Designing a small helical binder for a GntR-type domain

A binder for this site faced a mixed surface, where aromatic and aliphatic side chains lay among charged groups and exposed loop backbone. The chemical problem was to cover the greasy parts without leaving polar groups stripped of water and short of partners. The target was an HTH gntR-type domain-containing protein from Falseniella ignava.

Target sequence: MNINSHLPIYEQLKQYFKSEIVSGNLTPGQELPSRRSIAQEFKVNPNTVQRAFKELEEEHIITTDANVPSRVTEDIQIIDALRHTLLQQAMIDFYQLIQQLNISPRTALEALNEFIQQKEEKQ

Starting binder, 68 residues: MTESEALREFYRDRSARFERKLRGASPAEAKQLLFRFRLVLLVAASAAEGDPELKARLVRRFREVQAQ

Backbone model:
């Protein structure tokens, strides 16, 4: 996840939770830190935390029942759909960038393959 | 104390706590500590808009911890 400090903090919190969920660092059904705990421990405005959690709930990525902590959805299909959405947005951004740089898609694909090979060889 | 100085102290304190707890942590505990510490770094970087040097350091640290 890249930090984009030009976004409102509630959007940054949302993207962080989404990244942690699709990566598996937060597993299906896992309890989240309470909104109050996040606000107090990390010195974030409680309304900002509440907004981030509300929007994640509206997207069905987390669930909240009355008087219980919020949890990561247990629906693996929702998590897979989120992963696909994040990948699709990255592909759209990449395609727009190569057009701005006047790089042909074929050349960009070759460059990406070379970059990936270099990363795998250095592991 | 300035806002930037207060933010540097907050980050320093949380980083020291993270380091201490991590030394004795089981794999499950370490995963939770990493999640919380990355969240600290995200919040601190967002608060550091008025201090570009500190913000760059926090963003770099976030990426380092994220790779773990």
């Amino acid at each position: 996840m890249n930090i984009n400090s030009h976004l409102p903090i509630y959007e940054q919190l949302k993207q962080y939770f989404k990244s942690e969920i699709v990566s598996g660092n937060l597993t299906p059904g896992q309890e989240l830190p309470s909104r109050r705990s996040i606000a107090q421990e990390f010195k974030v405005n409680p309304n900002t935390v509440q907004r981030a959690f509300k929007e994640l709930e509206e997207e069905h990525i987390i669930t909240t029942d009355a008087n219980v902590p919020s949890r990561v959805t247990e629906d693996i299909q929702i998590i897979d759909a989120l992963r696909h959405t994040l990948l699709q947005q990255a592909m759209i951004d990449f395609y727009q960038l190569i057009q701005q740089l006047n790089i042909s898609p074929r050349t960009a694909l070759e460059a990406l393959n070379e970059f990936i090979q270099q990363k795998e060889e250095k592991q | 104390m300035t806002e930037s100085e207060a933010l540097r102290e907050f980050y320093r304190d949380r980083s020291a706590r993270f380091e201490r707890k991590l030394r004795g942590a089981s794999p499950a505990e370490a995963k939770q500590l990493l999640f919380r510490f990355r969240l600290v770094l995200l919040v601190a970087a967002s608060a550091a808009e008025g201090d570009p040097e500190l913000k760059a350091r926090l963003v770099r640290r976030f990426r380092e911890v994220q790779a773990q």

Every structure and binding effect here was a computational prediction, with no experimental measurement behind it. A script chose the mutations, all in the binder. Each variant was built on and compared with the reference, the best design up to that point.

1. K55T and Q66Y changed the binder's third helix. Lys55 had hydrogen-bonded to target Ser5, and Gln66 to the backbone of target Met1. The pair was predicted to impair binding severely and was dropped. No reliable binding pose emerged, perhaps because neither replacement could reproduce those bonds to the target's N-terminal loop.

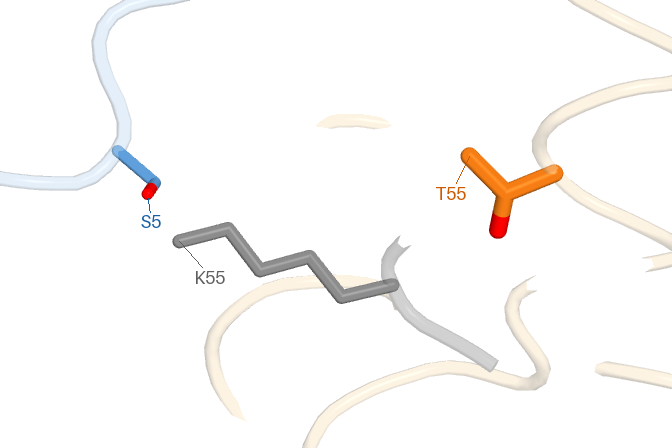
K55T near target Ser5, overlaid on the earlier pose, with the old side chain gray, the new one orange and target residues blue. Only one of the repeated predictions is pictured each time, with dashes for its possible hydrogen bonds; the description keeps to bonds found in a majority of the models.

2. S46N altered a second-helix serine that grazed target Ile9 and Gln12, while L54F replaced a third-helix leucine with no steady target contact. This variant ranked better and became the reference. Asn46 packed against Ile9, and Phe54 stayed off the target. Binder Leu42 also reached target Met1, though Lys55 stopped packing on Ser5. Asparagine's extra reach may have helped, but neither mutation was tested alone.

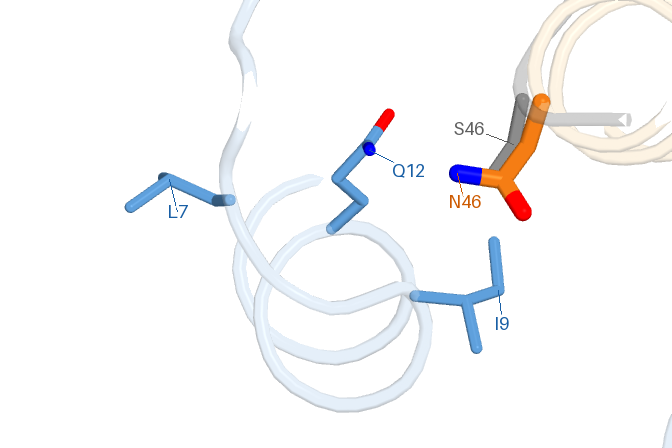
S46N beside target Leu7, Ile9 and Gln12.

3. S15A removed a hydroxyl from a first-helix residue that had no lasting contact with the target. The result was a large predicted loss, and serine stayed. The complex could not be modelled with confidence, which the contacts did not explain.

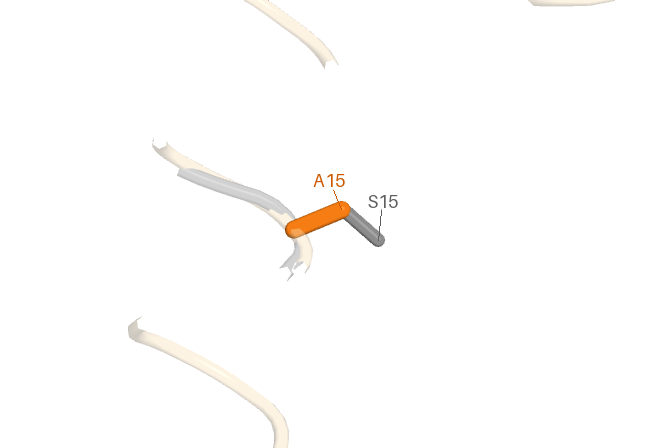
S15A overlaid on the earlier pose, with no target residue close enough to draw.

4. F35N put a small amide in the second helix, where Phe35 had packed against target Tyr16, Phe17, Glu20, Leu26 and Pro33 and made a backbone hydrogen bond to Tyr16. It ranked far worse and was discarded. No dependable pose remained, suggesting that asparagine could not fill this largely hydrophobic pocket.

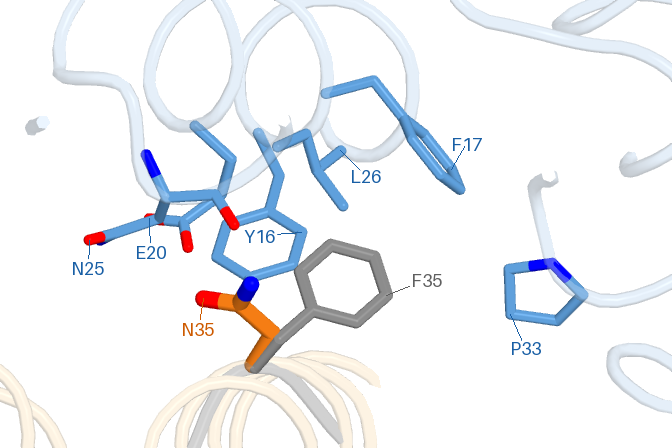
F35N overlaid on the earlier pose among target Tyr16, Phe17, Leu26 and Pro33.

5. A67Q lengthened a residue at the end of the third helix that made no steady target contact. Predicted binding was essentially unchanged, so the reference stood. Gln67 also stayed clear of the target, although binder Lys31 lost its hydrogen bond to the backbone of target Gly24.

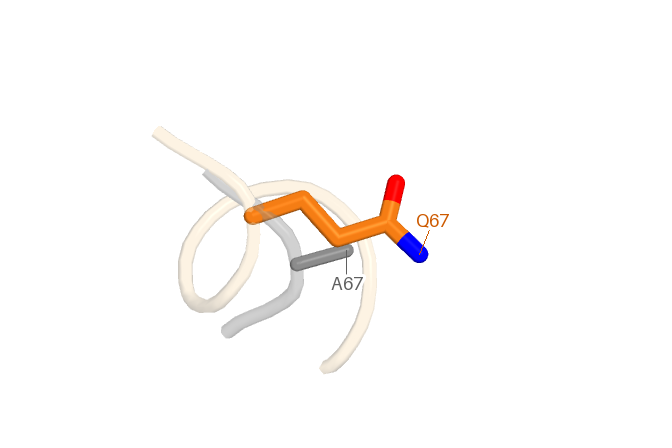
A67Q, with no target residue near enough to show.

6. L42G and N46K came together in the second helix. Leu42 had nestled among target Met1, Ile3, Gln12, Leu13 and Tyr16, and Asn46 against Ile9. The variant was far inferior by the score and was set aside. Its placement was uncertain. Glycine could have left a cavity, and lysine could have brought charge against a nonpolar side chain.

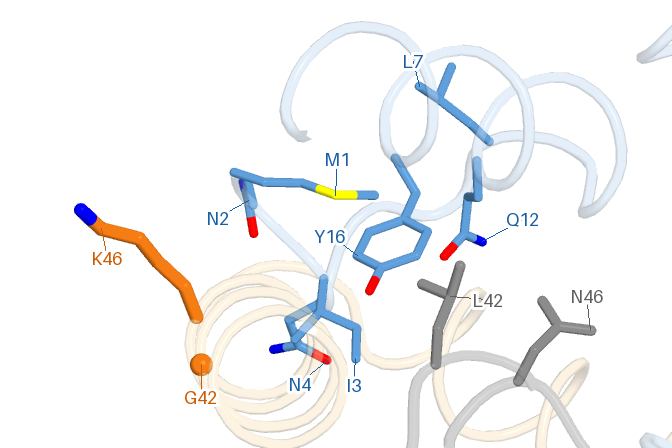
L42G and N46K overlaid on the earlier pose near target Met1, Ile3, Gln12 and Tyr16.

7. R36I and N46L made two second-helix positions hydrophobic. Arg36 had formed a salt bridge with target Glu41 and a hydrogen bond to Ser37, while Asn46 touched Ile9. A large predicted loss ruled the pair out. No convincing pose formed; isoleucine could not supply arginine's polar bonds, though Leu46 may have shared the blame.

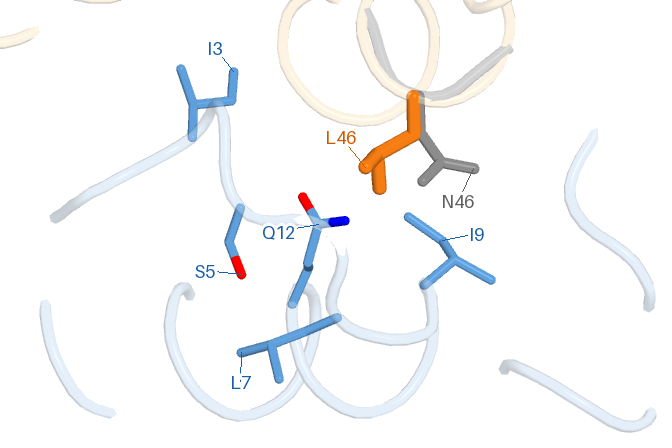
N46L overlaid on the earlier pose near target Leu7, Ile9 and Gln12.

8. R14N, L39D and F62M touched all three helices. Arg14 had hydrogen-bonded to the backbone of target Glu41, Leu39 had packed on target Tyr16 and Phe42, and Phe62 on Ile3 and Tyr16. The combination ranked far worse and was not kept. The model found no trustworthy pose. Burying aspartate against aromatic rings was one plausible cost, but the effects could not be separated.

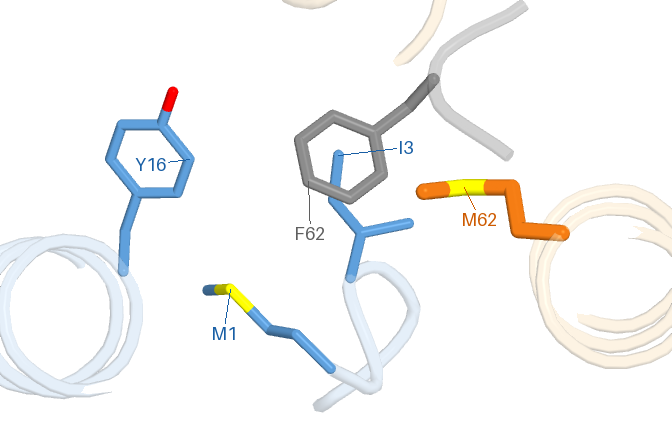
F62M overlaid on the earlier pose near target Met1, Ile3 and Tyr16.

9. K31Q and R36F removed two positive charges from the second helix. Lys31 had bonded to the backbone of target Gly24 and rested on Asn25; Arg36 had engaged target Ser37 and Glu41. Together they were predicted to impair binding greatly and were rejected. The pose became unreliable, possibly through loss of these polar links.

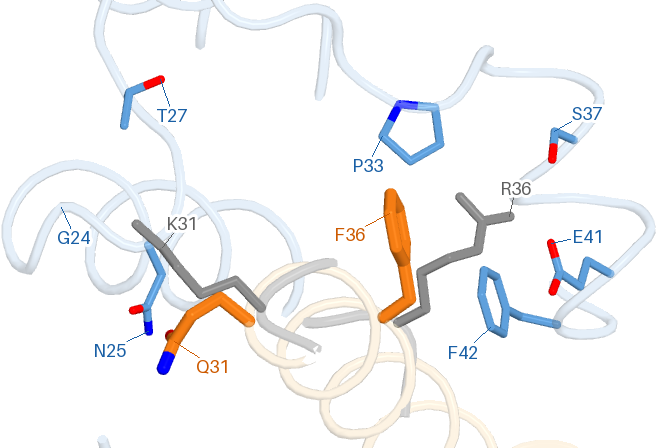
R36F and K31Q overlaid on the earlier pose near target Gly24, Asn25, Ser37 and Glu41.

10. R38M, L42I and V59L changed the second and third helices. Arg38 had paired with target Glu20 and both packed on and hydrogen-bonded to Tyr16. Leu42 had filled the patch around target Ile3 and Tyr16, and Val59 had touched Ile3. The variant ranked far below the reference, which stayed. No pose was well supported, and either the missing salt bridge or the reshaped packing could have been responsible.

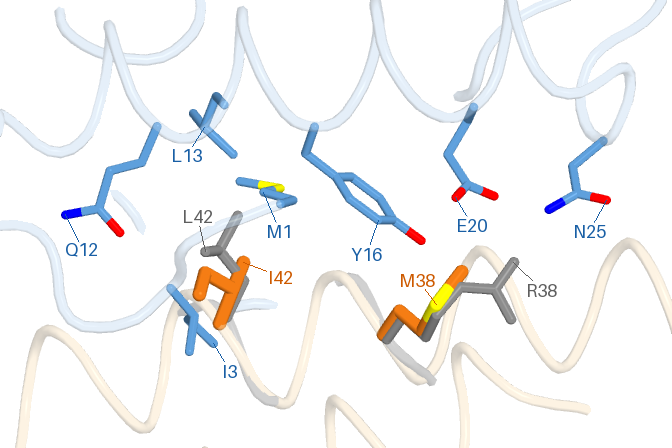
L42I and R38M overlaid on the earlier pose near target Ile3, Gln12, Tyr16 and Glu20.

11. N46R alone replaced the asparagine lying against target Ile9. It brought a large predicted loss and was abandoned. With no confident placement to inspect, the reason was a guess: a long, charged side chain may have fitted poorly beside Ile9.

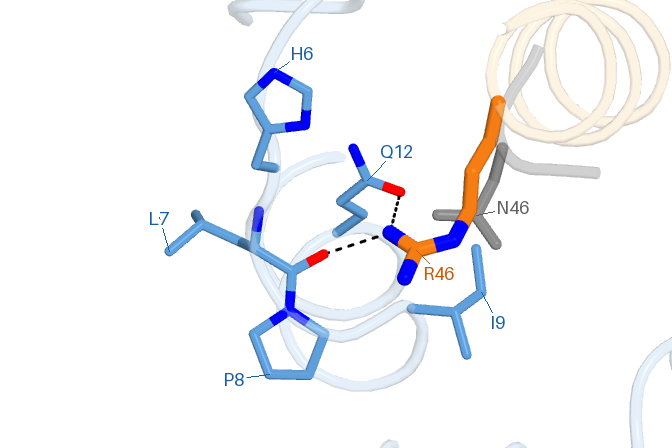
N46R near target Leu7, Pro8, Ile9 and Gln12.

12. F62M, now by itself, exchanged the ring resting on target Ile3 and Tyr16 for a flexible chain. It was far inferior by the score, so phenylalanine remained. The pose was again uncertain, suggesting that ring shape mattered beyond hydrophobicity. This mutation could have sufficed for the loss in variant 8.

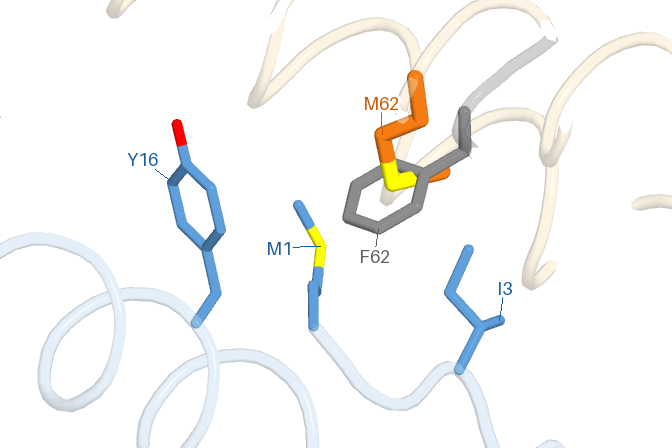
F62M beside target Met1, Ile3 and Tyr16.

13. K31Y placed an aromatic ring where lysine had met target Asn25 and the Gly24 backbone. Binding was predicted to be much impaired, and Lys31 was retained. No credible pose resulted. This loop probably suited a slender, flexible hydrogen-bond donor better than a rigid ring.

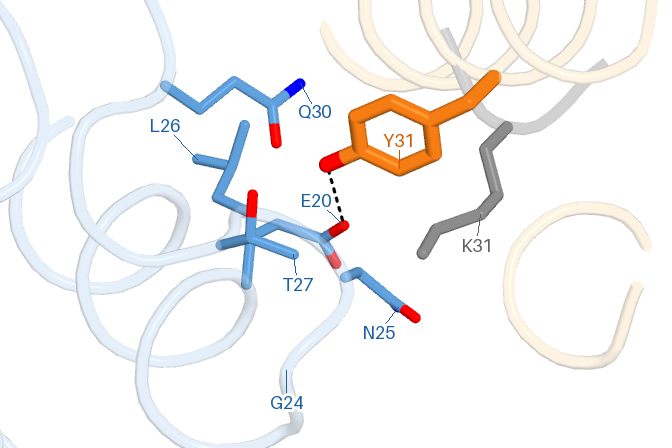
K31Y near target Gly24, Asn25 and Leu26.

14. Q32W enlarged a second-helix residue that had only brushed target Gln30. It gave a predicted gain and became the reference. Trp32 packed on target Pro33, probably because its broad indole face suited the nonpolar proline ring.

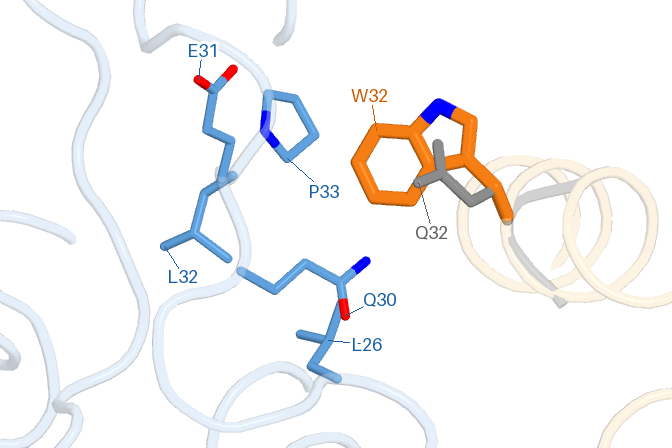
Q32W near target Leu26, Gln30 and Pro33.

15. L7I and F18Y in the first helix accompanied V40L in the second. Leu7 had no steady target contact, Phe18 had grazed target Glu41, and Val40 had packed on target Phe42. The variant ranked far better and took over as the reference. Tyr18 hydrogen-bonded to Glu41 and touched Phe42, Leu40 kept the Phe42 contact, and Ile7 stayed away. Binder Lys55 also picked up a hydrogen bond to target Ser5. The tyrosine hydroxyl offered an appealing explanation, but no variant isolated it.

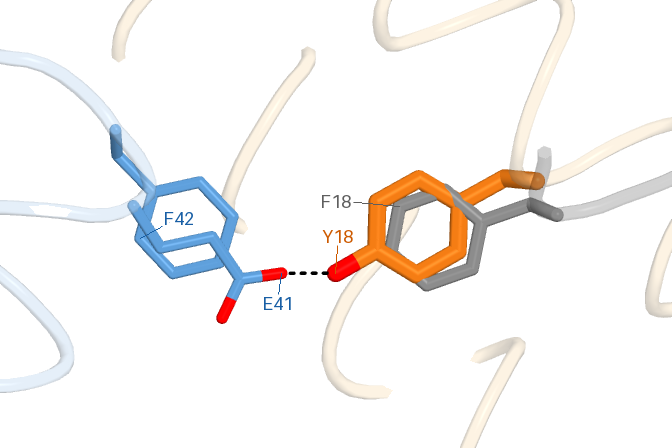
F18Y beside target Glu41 and Phe42.

16. L40I rebranched the side chain on target Phe42, and E49R reversed the charge of a binder loop residue that skimmed target Ser5. A large predicted loss followed, and neither was kept. Both positions touched the target much as before, while binder Val59 lost its packing on target Ile3. These contacts did little to explain the size of the drop.

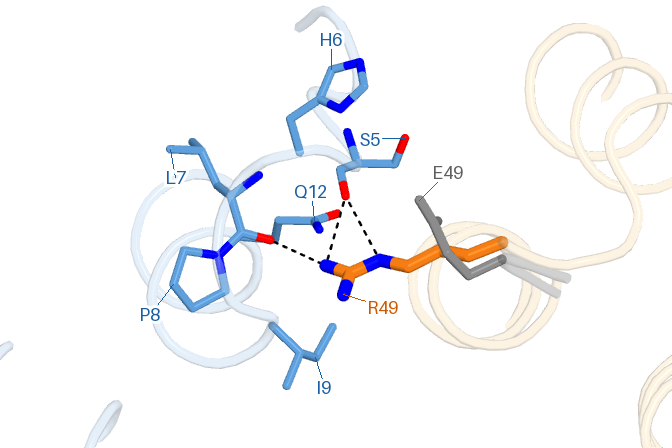
E49R near target Ser5, His6 and Leu7.

17. A6K in the first helix and A44G in the second replaced alanines without steady target contacts. The pair was predicted to improve binding and was carried forward as the reference. Neither new residue engaged the target, so the contacts left the gain unexplained.

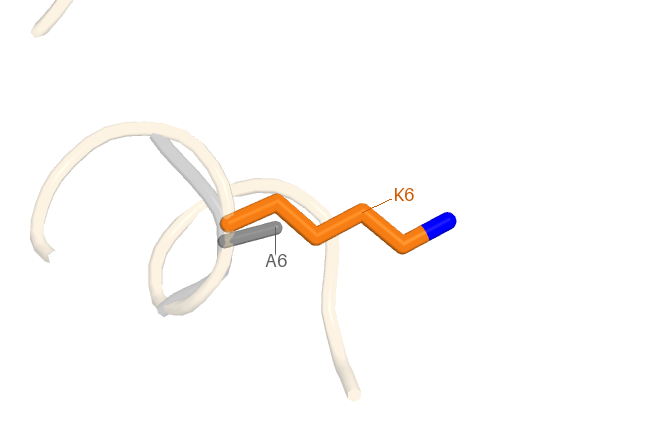
A6K, with no target residue within drawing range.

18. F10V and F35T shrank two aromatics. Phe10, in the first helix, had rested on target Lys43, and Phe35 had occupied the pocket lined by Phe17, Leu26 and Pro33. The variant ranked far worse and was dropped. Val10 lost contact. Thr35 kept the backbone bond to Tyr16 and added a hydrogen bond to Glu20, but packed only on Leu26. Binder Arg38 let go of Tyr16, and binder Arg14 approached the like-charged Lys43. The new bond apparently could not offset these changes.

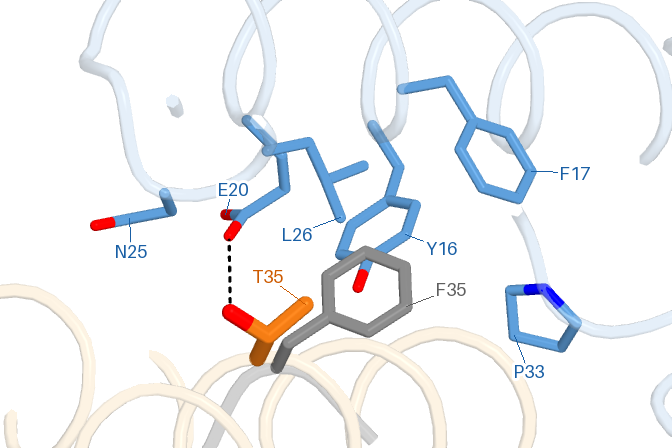
F35T among target Tyr16, Phe17, Glu20, Leu26 and Pro33.

19. Y11E replaced a first-helix tyrosine that hydrogen-bonded to the backbone of target Phe42, and F35Y added a hydroxyl to the ring beside target Phe17 and Leu26. The pair was far inferior by the score, leaving the reference in place. No secure pose emerged. Glutamate may have broken the backbone bond, or the pocket may have lacked room for a hydroxyl.

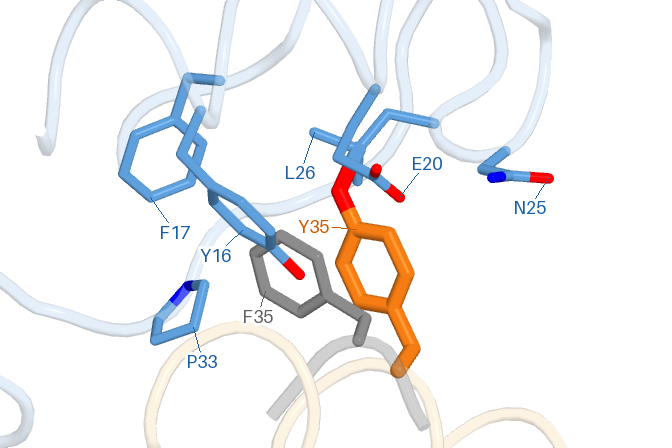
F35Y overlaid on the earlier pose among target Tyr16, Phe17, Leu26 and Pro33.

The best design overall was variant 17, carrying A6K, L7I, F18Y, Q32W, V40L, A44G, S46N and L54F. It ranked far better than the start, with a confidently predicted interface.

Final binder: MTESEKIREFYRDRSARYERKLRGASPAEAKWLLFRFRLLLLVGANAAEGDPEFKARLVRRFREVQAQ

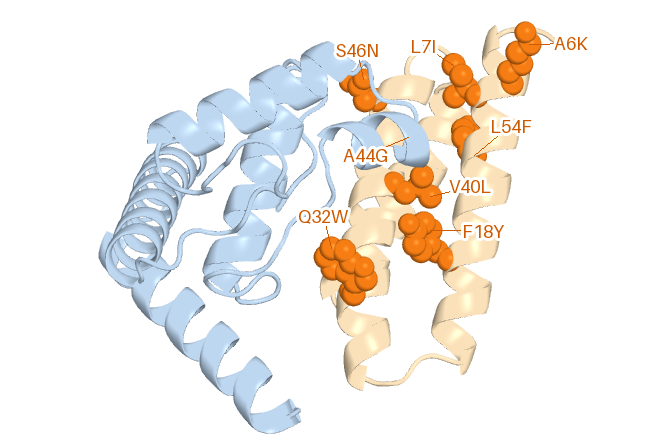
The final complex, with the target pale blue, the binder pale orange and side chains that differ from the start as orange spheres.

The predictions favored a hydrophobic core built on the binder's second helix. Phe35 filled the pocket formed by target Tyr16, Phe17, Leu26 and Pro33, with Trp32 also covering Pro33. Binder Leu42, Val59 and Phe62 gathered around target Ile3, while Leu39, Leu40 and Val43 covered target Phe42. Single mutations gave the clearest support for aromatic rings at binder positions 32, 35 and 62.

Around that core, the favored design paired binder Arg36 and Tyr18 with target Glu41, and Arg38 with Glu20. Binder Tyr11, Lys31 and Gln66 bonded to target backbone, Lys55 bonded to Ser5, and a compact Asn46 lay against Ile9. Most of these were tested only in combination. The predictions argued against small polar residues at binder position 35, methionine at 62, tyrosine at 31, arginine at 46, and assuming that a residue off the interface, such as Ser15, was free to change.